Side-chain requirements for a nanobody against a bacterial cupin

A surface that mixes opposite charges with prolines and exposed backbone poses an awkward chemical problem: a binder must cover the nonpolar patches while finding partners for the polar groups beside them. Such is the site considered here, on a bacterial cupin type-2 domain-containing protein. All structures and binding effects are computed, and none is measured.

Target: MEIRRADSRPSSKGPDEYFTGSVRIDPLIEAPDPARVRASSVTFEPGARTAWHTHPLGQTLIVTAGRGWVQEWGGPKKEIGPGDVVWIPPGVKHWHGATSTTQMTHIAIQEAFEGKAVEWLEKVSDEEYDA

Starting nanobody: QVQLVESGGGLVQSGDSLRLSCTASGRISLIYRMGWYRQAPGKRRELVADIYNNGSTFYADSVKGRFTISRDNTKDTVYLQMNSLKPEDTAVYYCNAYVIFLERDYWGKGTQVTVSS

Predicted structure:
């Protein structure tokens, strides 16, 4: 059994390659083989968001604070708030982030498949974000 | 890509010390955490110790006080100083690195540590 204390785990800034705006990532669990779970708490400043991306075994988002957006490719942008749970199926191209006026924090949970849990795609433009 | 190469394993007697090293190459600036796992025959791979990119360390209870993880000033090499070795420490020791934004682990090929009575 491992107890990793909240004050011992460093935060990381989301790199401009995969994120727009200011994003803080607080890793929670990166379970070793044979477990596959990866989880982080992710905080988006207003206007900040992920690039478009997919997960080979899907992704669960659990909103813990603030208000945000989620959008599937080809679908409408949908607002999410505290306590909402989002299931994104395997291979579905999507993005998520904060609203333009409010910070948003969510837990992200995904599973590695053959050691990989994410495929990053193009960035979400201001036009796409504002649409 | 991140590549990991371990060294320092071997055969020692109970009570002896060994020092393992692991050198990372490739996109090492993306590494969030590096560390050591071990696997004895018939057992699952288990965490031994790791070190975060800010220098914070974590140890499994079974090695606390006997093992020390540290990092070279260039931050491409981590060390595991293993003191007061016991037969129960006999395992293949694997280096691991985690890259947070790719959500991906990288593994070395492992180095054998054998502790005889």
């Amino acid at each position: 059994m491992e107890i990793r204390r909240a004050d011992s785990r460093p935060s990381s800034k989301g790199p401009d390659e995969y994120f727009t705006g200011s994003v803080r990532i607080d890793p929670l669990i990166e379970a070793p083989d044979p477990a596959r779970v990866r989880a982080s708490s992710v905080t988006f400043e207003p206007g900040a968001r992920t690039a478009w991306h997919t997960h080979p075994l899907g992704q669960t988002l659990i909103v813990t604070a603030g208000r945000g957006w989620v959008q599937e490719w080809g679908g409408p942008k949908k607002e999410i708030g505290p306590g909402d749970v989002v299931w994104i199926p395997p291979g579905v191209k999507h993005w998520h982030g904060a609203t333009s006026t409010t910070q948003m924090t969510h837990i992200a949970i995904q599973e590695a498949f053959e050691g990989k849990a994410v495929e990053w795609l193009e960035k979400v433009s201001d036009e796409e974000y504002d649409a | 890509q991140v590549q990991l190469v371990e060294s320092g394993g071997g055969l020692v007697q109970s009570g002896d010390s060994l020092r393992l090293s692991c050198t990372a190459s490739g996109r090492i600036s993306l590494i969030y955490r590096m560390g050591w796992y071990r696997q004895a025959p018939g057992k699952r791979r288990e965490l031994v110790a790791d070190i975060y990119n800010n220098g914070s360390t974590f140890y499994a209870d079974s090695v606390k006080g006997r093992f020390t993880i540290s990092r070279d000033n260039t931050k491409d090499t981590v060390y595991l100083q293993m003191n007061s070795l016991k037969p129960e420490d006999t395992a293949v020791y694997y280096c691991n690195a985690y890259v947070i934004f790719l959500e991906r682990d990288y593994w070395g090929k492992g180095t054998q540590v054998t502790v005889s009575s």

Numbering is sequential along each chain rather than by antibody convention. Target residues are labelled as such, and all others belong to the nanobody. Each variant is compared with its parent, the best design at that point.

1. Tyr52→Trp/Asn54→Leu/Leu102→Ile. In CDR2, Tyr52 hydrogen-bonds to target Arg4 and lies against target Arg9 and Pro10, the latter shared with Asn54. Leu102 in CDR3 meets target Tyr18. The variant is expected to be a much weaker binder. It has no reliably modelled pose, so the cause is uncertain.

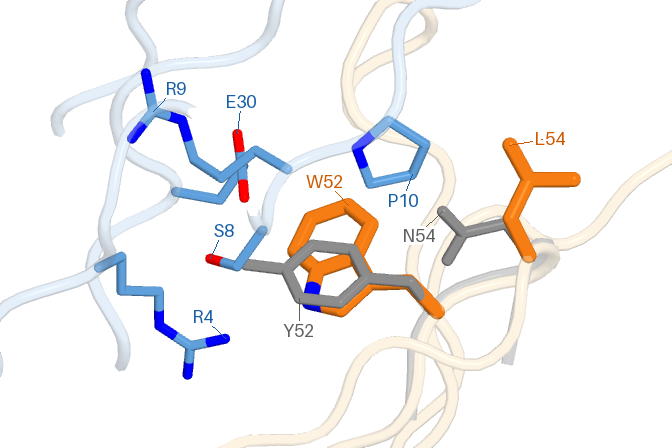
Tyr52→Trp/Asn54→Leu overlaid on the parent's pose near target Arg4, Arg9 and Pro10, with old side chains gray, new ones orange and target residues blue. Only one of the repeated predictions is pictured each time, with dashes for its possible hydrogen bonds; some don't hold up in repeat predictions, and the text doesn't count them.

2. Tyr32→Arg/Tyr52→Gly/Arg104→Lys. Tyr32 in CDR1 rests on target Pro10 and Pro27 and hydrogen-bonds to the former's backbone. Tyr52 also covers target Pro10, while Arg104 grazes target Gly115. The combination is predicted to be very harmful. Again no dependable pose emerges, although removing both rings plausibly uncovers the prolines.

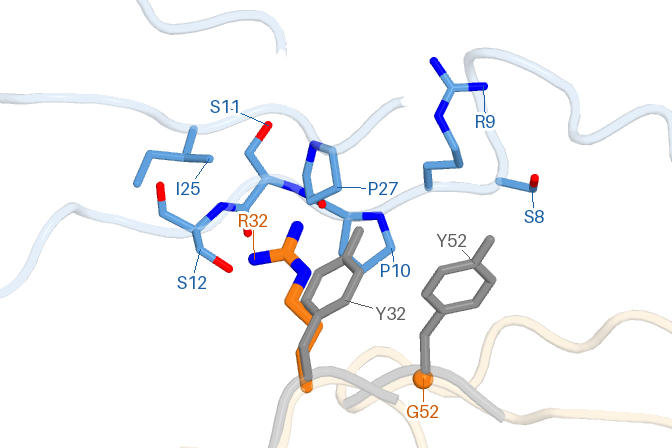
Tyr32→Arg/Tyr52→Gly overlaid on the parent's pose near target Arg9, Pro10 and Pro27.

3. Arg33→Lys/Ser56→Asn/Arg104→Ala. Arg33 forms a salt bridge with target Glu30 but sits near the like-charged target Arg4. Ser56 and Arg104 only brush target Ser8 and Gly115, respectively. This variant is expected to be a stronger binder and becomes the parent. Lys33 keeps both charge interactions, Ala104 remains peripheral, and Asn56 reaches the backbone of target Ser8. That hydrogen bond may help, though its contribution is not isolated.

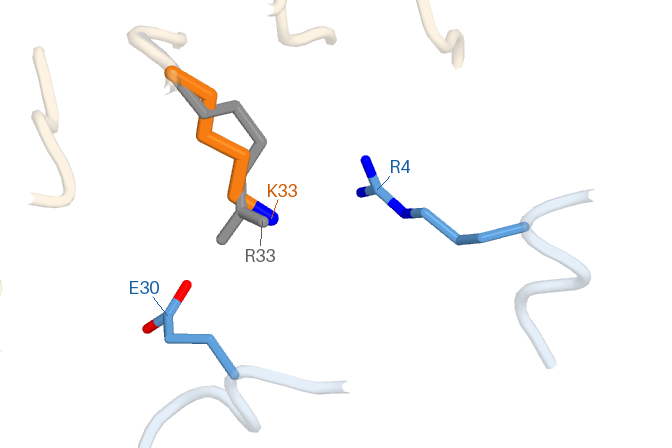
Arg33→Lys between target Arg4 and Glu30.

4. Ser29→Asp/Ile100→Leu. Ser29 has no persistent contact, whereas Ile100 lies against target Ile25 and Pro27. The pair is predicted to be helpful and is carried forward. Asp29 stays clear of the target, Leu100 covers the same hydrophobic patch, and Phe101 loses contact with target Lys13. The contacts do not explain the gain.

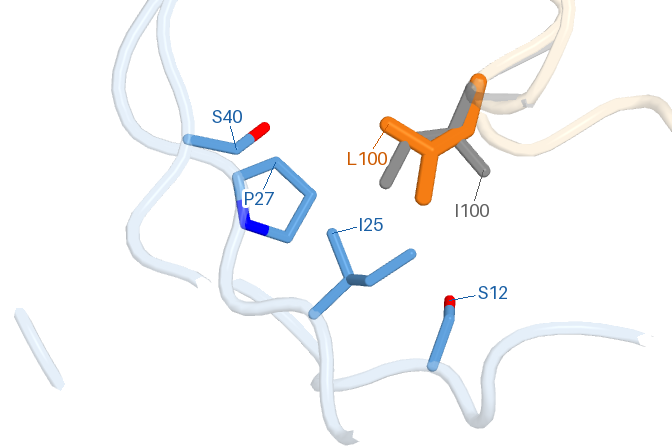
Ile100→Leu beside target Ile25 and Pro27.

5. Tyr32→Phe/Asn56→Asp/Leu100→Met. Tyr32 and Asn56 hydrogen-bond to the target backbone at Pro10 and Ser8, respectively, and Leu100 covers target Ile25 and Pro27. A much weaker binder is expected. Phe32 and Met100 preserve the nonpolar contacts, but both hydrogen bonds disappear. Neither phenylalanine nor aspartate has a side-chain donor for a backbone carbonyl, which may account for the loss.

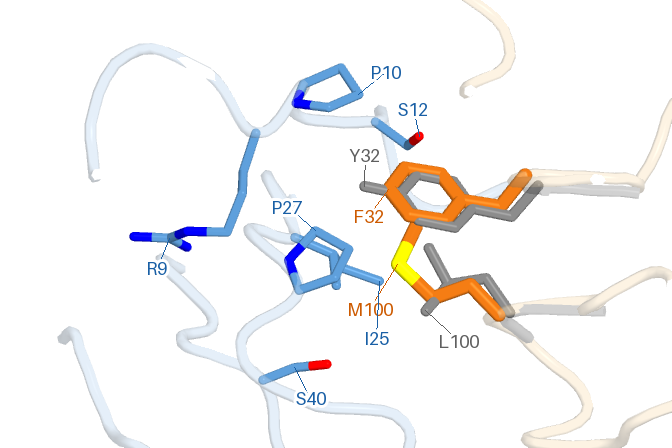
Tyr32→Phe/Leu100→Met near target Pro10, Ile25 and Pro27.

6. Tyr32→Trp/Lys33→Gln. Tyr32 bonds to the backbone of target Pro10, and Lys33 pairs with target Glu30. These mutations are predicted to be very harmful. Trp32 spreads onto target Ser11 and Ser12 without making the hydrogen bond, and neutral Gln33 forfeits the salt bridge. Broader coverage apparently cannot replace these polar links.

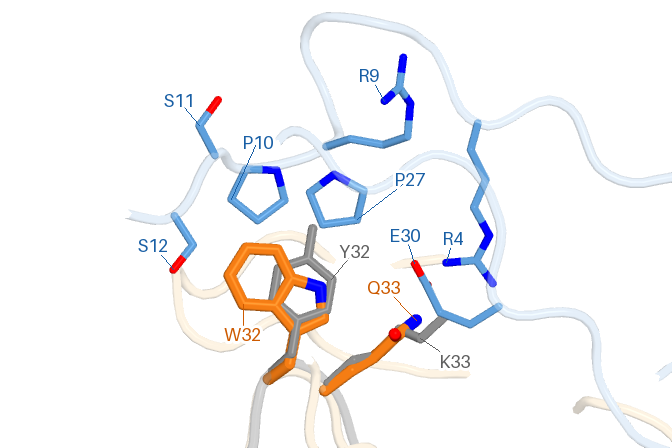
Tyr32→Trp/Lys33→Gln near target Pro10, Ser12 and Glu30.

7. Leu102→Ile/Glu103→Trp. Leu102 now makes only glancing contacts, including with target Tyr18. Glu103 lies along target Val118 and hydrogen-bonds to target Gln110 and, through its backbone, to target Ala117. The variant is expected to be a weaker binder. Ile102 meets target Val118, and Trp103 reaches target His55 and Trp120 and bonds to target Arg38. Both original hydrogen bonds vanish, however, perhaps outweighing the added packing.

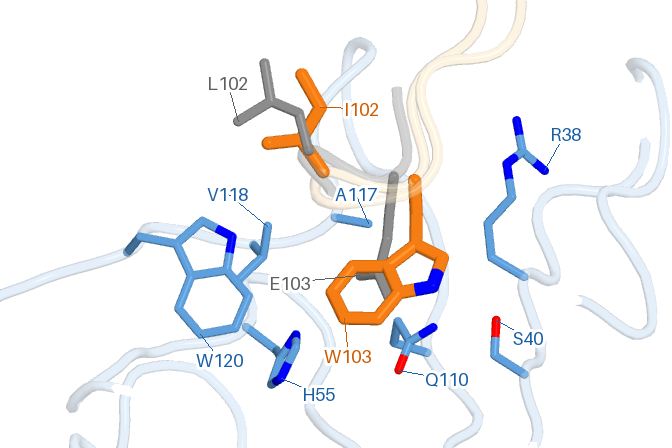
Leu102→Ile/Glu103→Trp near target Arg38, Gln110, Val118 and Trp120.

8. Tyr52→Gly/Asp105→Asn. Tyr52 spans target Arg4, Arg9 and Pro10, while Asp105 forms a salt bridge with target Arg38 and a backbone hydrogen bond with target Gly115. The prediction is that this pair is very harmful. Gly52 loses its hold on the target and Asn105 scarcely reaches its former partners, probably loosening CDR2 and CDR3 together.

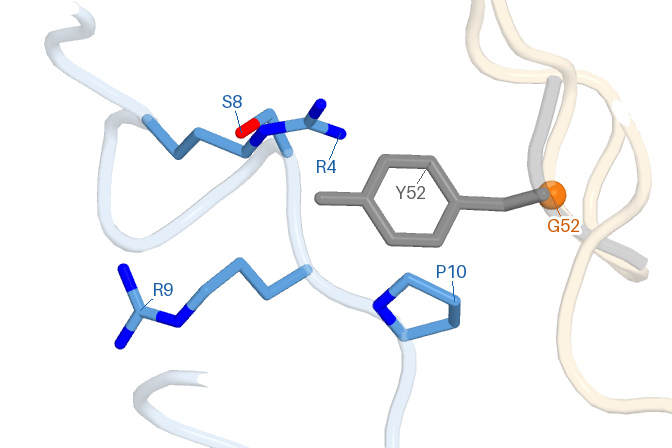
Tyr52→Gly beside target Arg4, Arg9 and Pro10.

9. Leu30→Tyr/Val99→Asp. Neither Leu30 in CDR1 nor Val99 in CDR3 touches the target consistently. The result is expected to be a stronger binder and is adopted as the parent. Tyr30 settles against target Pro15 and Tyr18 and hydrogen-bonds to target Glu17, while Asp99 remains out of contact. A hydroxyl-bearing ring suits this mixed loop and is the likelier contributor, although the mutations are not tested separately.

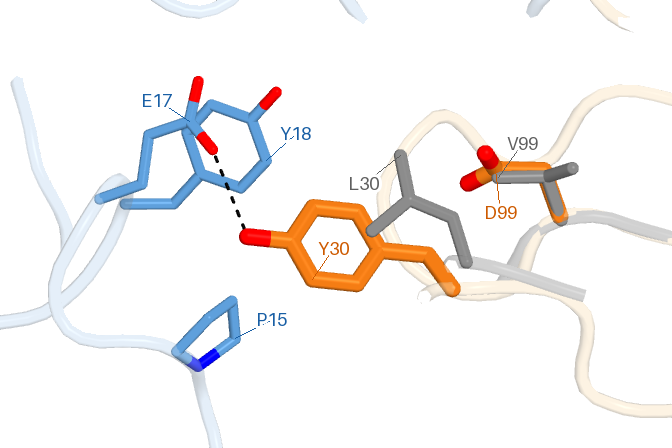
Leu30→Tyr/Val99→Asp with target Pro15, Glu17 and Tyr18.

10. Tyr98→Arg/Glu103→Met/Ala104→Ser. Tyr98 lies across the oppositely charged target Glu30 and Arg38, Glu103 bonds to target Gln110, and Ala104 skims target Gly115 and Lys116. The set is predicted to be harmful. Arg98 bonds to the backbone of target Glu30 but brings positive charge near target Arg38. Met103 loses the hydrogen bond, Ser104 stays marginal, and Tyr32 shifts from target Pro10 to target Glu30. Repulsion and lost bonds could both contribute.

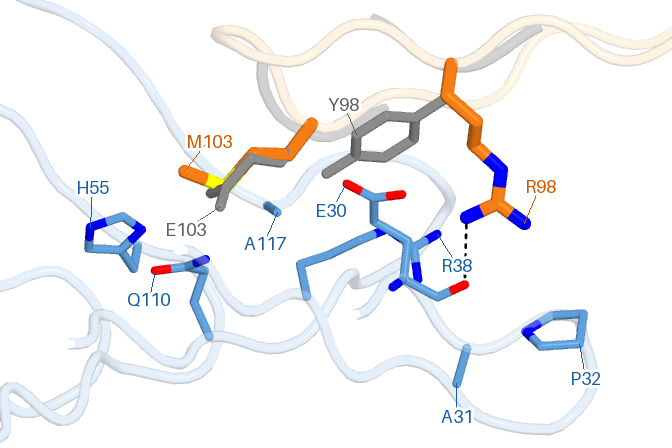
Tyr98→Arg/Glu103→Met near target Glu30, Arg38 and Gln110.

11. Tyr52→Glu/Ala104→Lys. Tyr52 bonds to target Arg4 and covers target Arg9 and Pro10, while Ala104 sits at the rim by target Gly115. This is expected to be a far weaker binder. Lys104 adds little contact. Glu52 gains a salt bridge to target Arg4 but abandons target Arg9, and Tyr32 loses its backbone bond. Complementary charge seems a poor substitute for the ring.

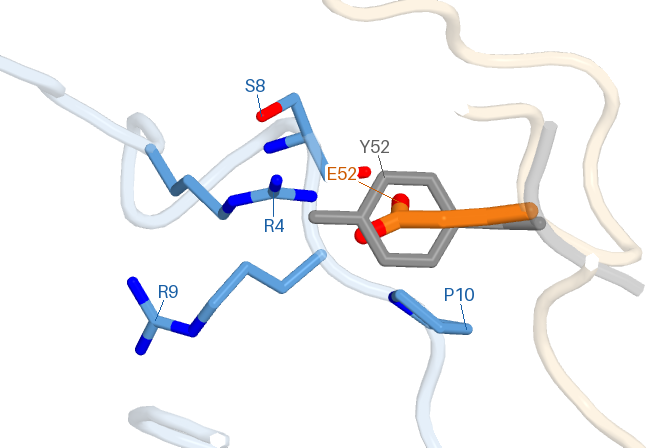
Tyr52→Glu beside target Arg4, Arg9 and Pro10.

12. Asn56→Lys/Tyr98→Asp/Ala104→Asp. Asn56 bonds to the backbone of target Ser8, Tyr98 spans target Glu30 and Arg38, and Ala104 skirts target Gly115 and Lys116. Together the mutations are predicted to be very harmful. Lys56 keeps contact without the bond, Asp98 confronts the like charge of target Glu30, and Asp104 hovers nearby. Tyr32 again leaves target Pro10. Either charge at position 98 appears to meet a repelling neighbor.

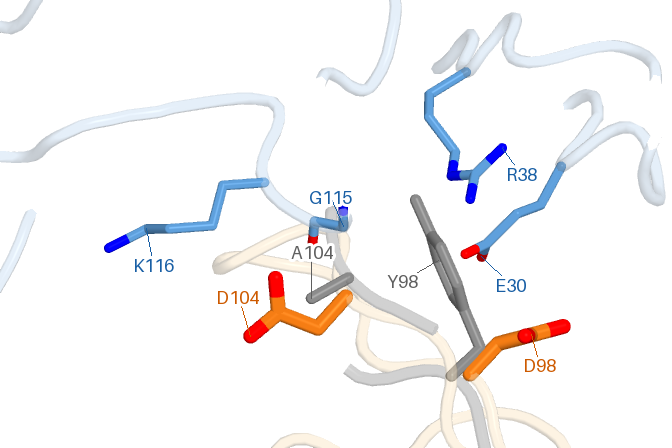
Tyr98→Asp/Ala104→Asp near target Glu30, Arg38, Gly115 and Lys116.

13. Tyr30→Asn/Lys33→Ser. Tyr30 engages target Pro15, Glu17 and Tyr18, and Lys33 pairs with target Glu30. A weaker binder is expected. Neither replacement maintains contact, probably because both are too short to reach the former partners.

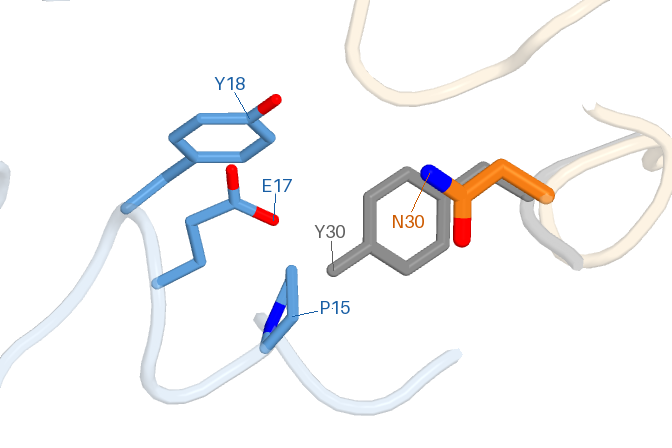
Tyr30→Asn near target Pro15, Glu17 and Tyr18.

14. Tyr98→Arg/Ala104→Leu/Asp105→Asn. Tyr98 and Asp105 both engage target Arg38, and Ala104 lightly contacts target Lys116. The change is predicted to be very harmful. Leu104 rests on target Lys116 and Arg98 pairs with target Glu30, but Lys33 and position 105 lose their salt bridges, and Tyr32 leaves target Pro10. Target Arg38 now faces a cation without its acidic partner, a likely penalty.

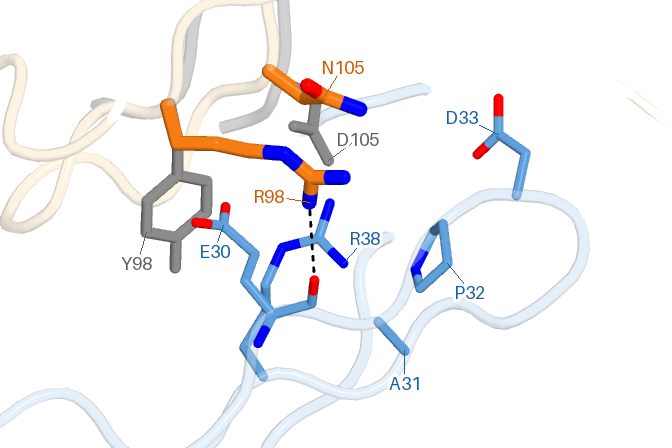
Tyr98→Arg/Asp105→Asn near target Glu30 and Arg38.

15. Tyr30→Met/Tyr52→Lys/Asp105→Glu. Tyr30 covers the target loop at Pro15, Glu17 and Tyr18, Tyr52 bonds to target Arg4, and Asp105 holds target Arg38 and Gly115. The variant is expected to be a much weaker binder. Glu105 preserves its predecessor's interactions, but Met30 retains only target Pro15, and Lys52 places positive charge beside target Arg4. The tyrosine replacements are therefore the likelier causes.

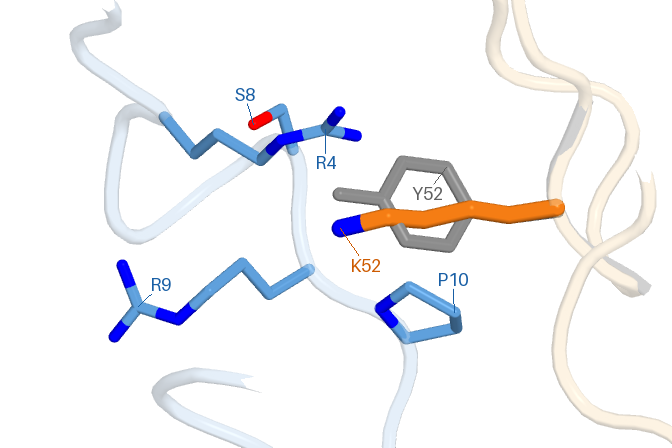
Tyr52→Lys beside target Arg4, Arg9 and Pro10.

16. Tyr30→Val/Tyr52→Phe/Phe58→Tyr. Tyr30 and Tyr52 hydrogen-bond to target Glu17 and Arg4, respectively, and Phe58 lies over target Glu2 and Arg4. This set is predicted to be very harmful. Val30 disengages, Phe52 keeps only target Pro10, and Tyr58 only target Glu2. Asp50 also loses its salt bridge to target Arg4, suggesting that the contacts around this arginine depend on one another.

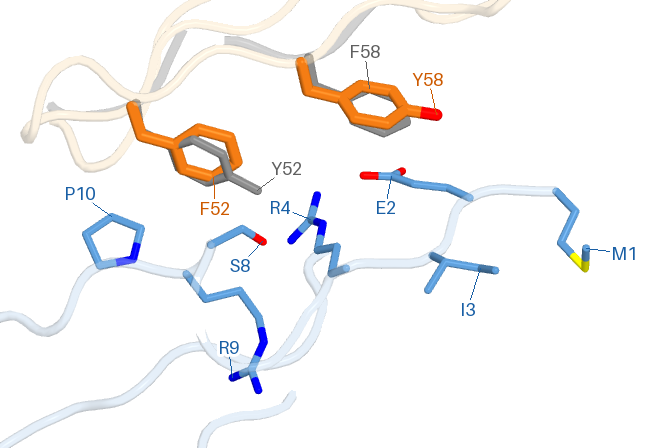
Tyr52→Phe/Phe58→Tyr near target Glu2, Arg4 and Pro10.

17. Lys33→Gly/Phe58→Leu. Lys33 pairs with target Glu30, and Phe58 covers target Glu2 and Arg4. A far weaker binder is expected. No trustworthy pose is obtained, so blaming the missing charge or ring remains conjecture.

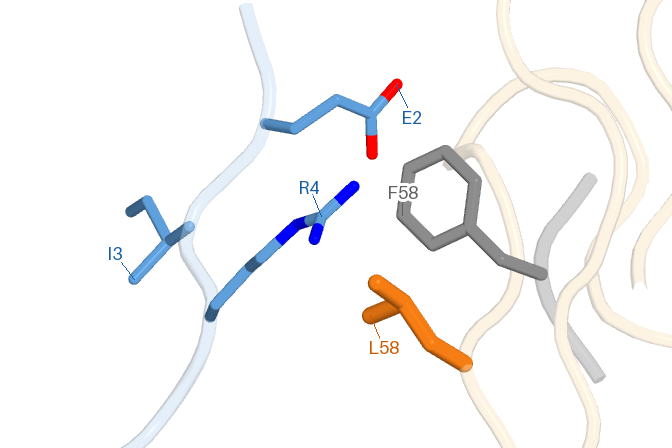
Phe58→Leu near target Glu2, Ile3 and Arg4.

18. Tyr52→Trp/Tyr98→Asp. Tyr52 bonds to target Arg4, and Tyr98 lies across target Glu30 and Arg38. The pair is predicted to be very harmful. Trp52 extends to target Pro27 but lacks the hydrogen bond, while Asp98 sits against the like-charged target Glu30. Lys33 loses its salt bridge and Tyr32 leaves target Pro10, so the disturbance seems to spread into CDR1.

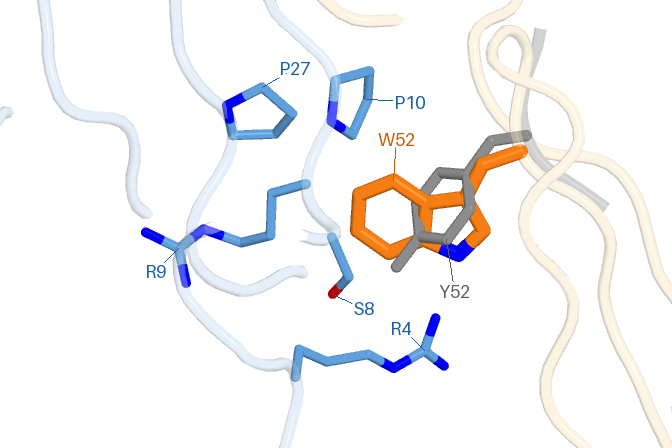
Tyr52→Trp beside target Arg4, Arg9, Pro10 and Pro27.

The best design is variant 9, which accumulates Ser29→Asp/Leu30→Tyr/Arg33→Lys/Ser56→Asn/Val99→Asp/Ile100→Leu/Arg104→Ala. It has a confidently modelled interface and is expected to be a much stronger binder than the starting nanobody.

Final nanobody: QVQLVESGGGLVQSGDSLRLSCTASGRIDYIYKMGWYRQAPGKRRELVADIYNNGNTFYADSVKGRFTISRDNTKDTVYLQMNSLKPEDTAVYYCNAYDLFLEADYWGKGTQVTVSS

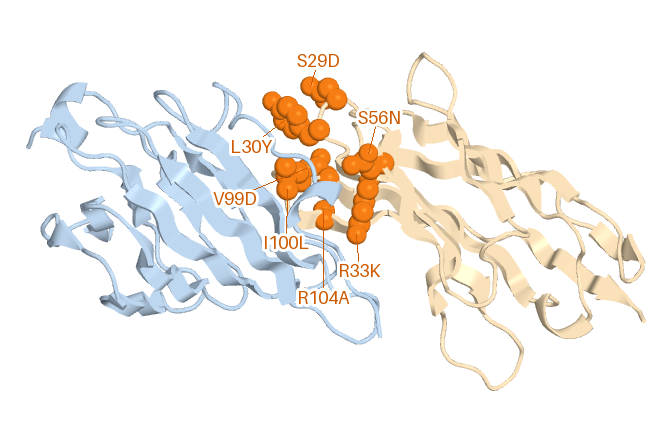
The final complex, with the target pale blue, the nanobody pale orange and side chains that differ from the start shown as orange spheres.

Because the mutations occur in groups, individual preferences remain inferences. The predictions favor tyrosine at positions 30, 32 and 52, where a ring covers a target proline while the side chain also hydrogen-bonds, and a neutral aromatic at 98, between target Glu30 and Arg38. They favor Lys33 opposite target Glu30, acids at 50 and 105 opposite target Arg4 and Arg38, and hydrogen bonds from Asn56 and Glu103 to target Ser8 and Gln110. Phe58 and Leu100 supply nonpolar cover. Arg27, paired with target Glu17, and Phe101, against target Pro15, Tyr18 and Ile25, also carry the interface but, like Asp50, are never varied. The predictions disfavor charge at 52 or 98, removing the charges at 33 or 105, and trading a well-placed hydrogen bond for a bulkier ring.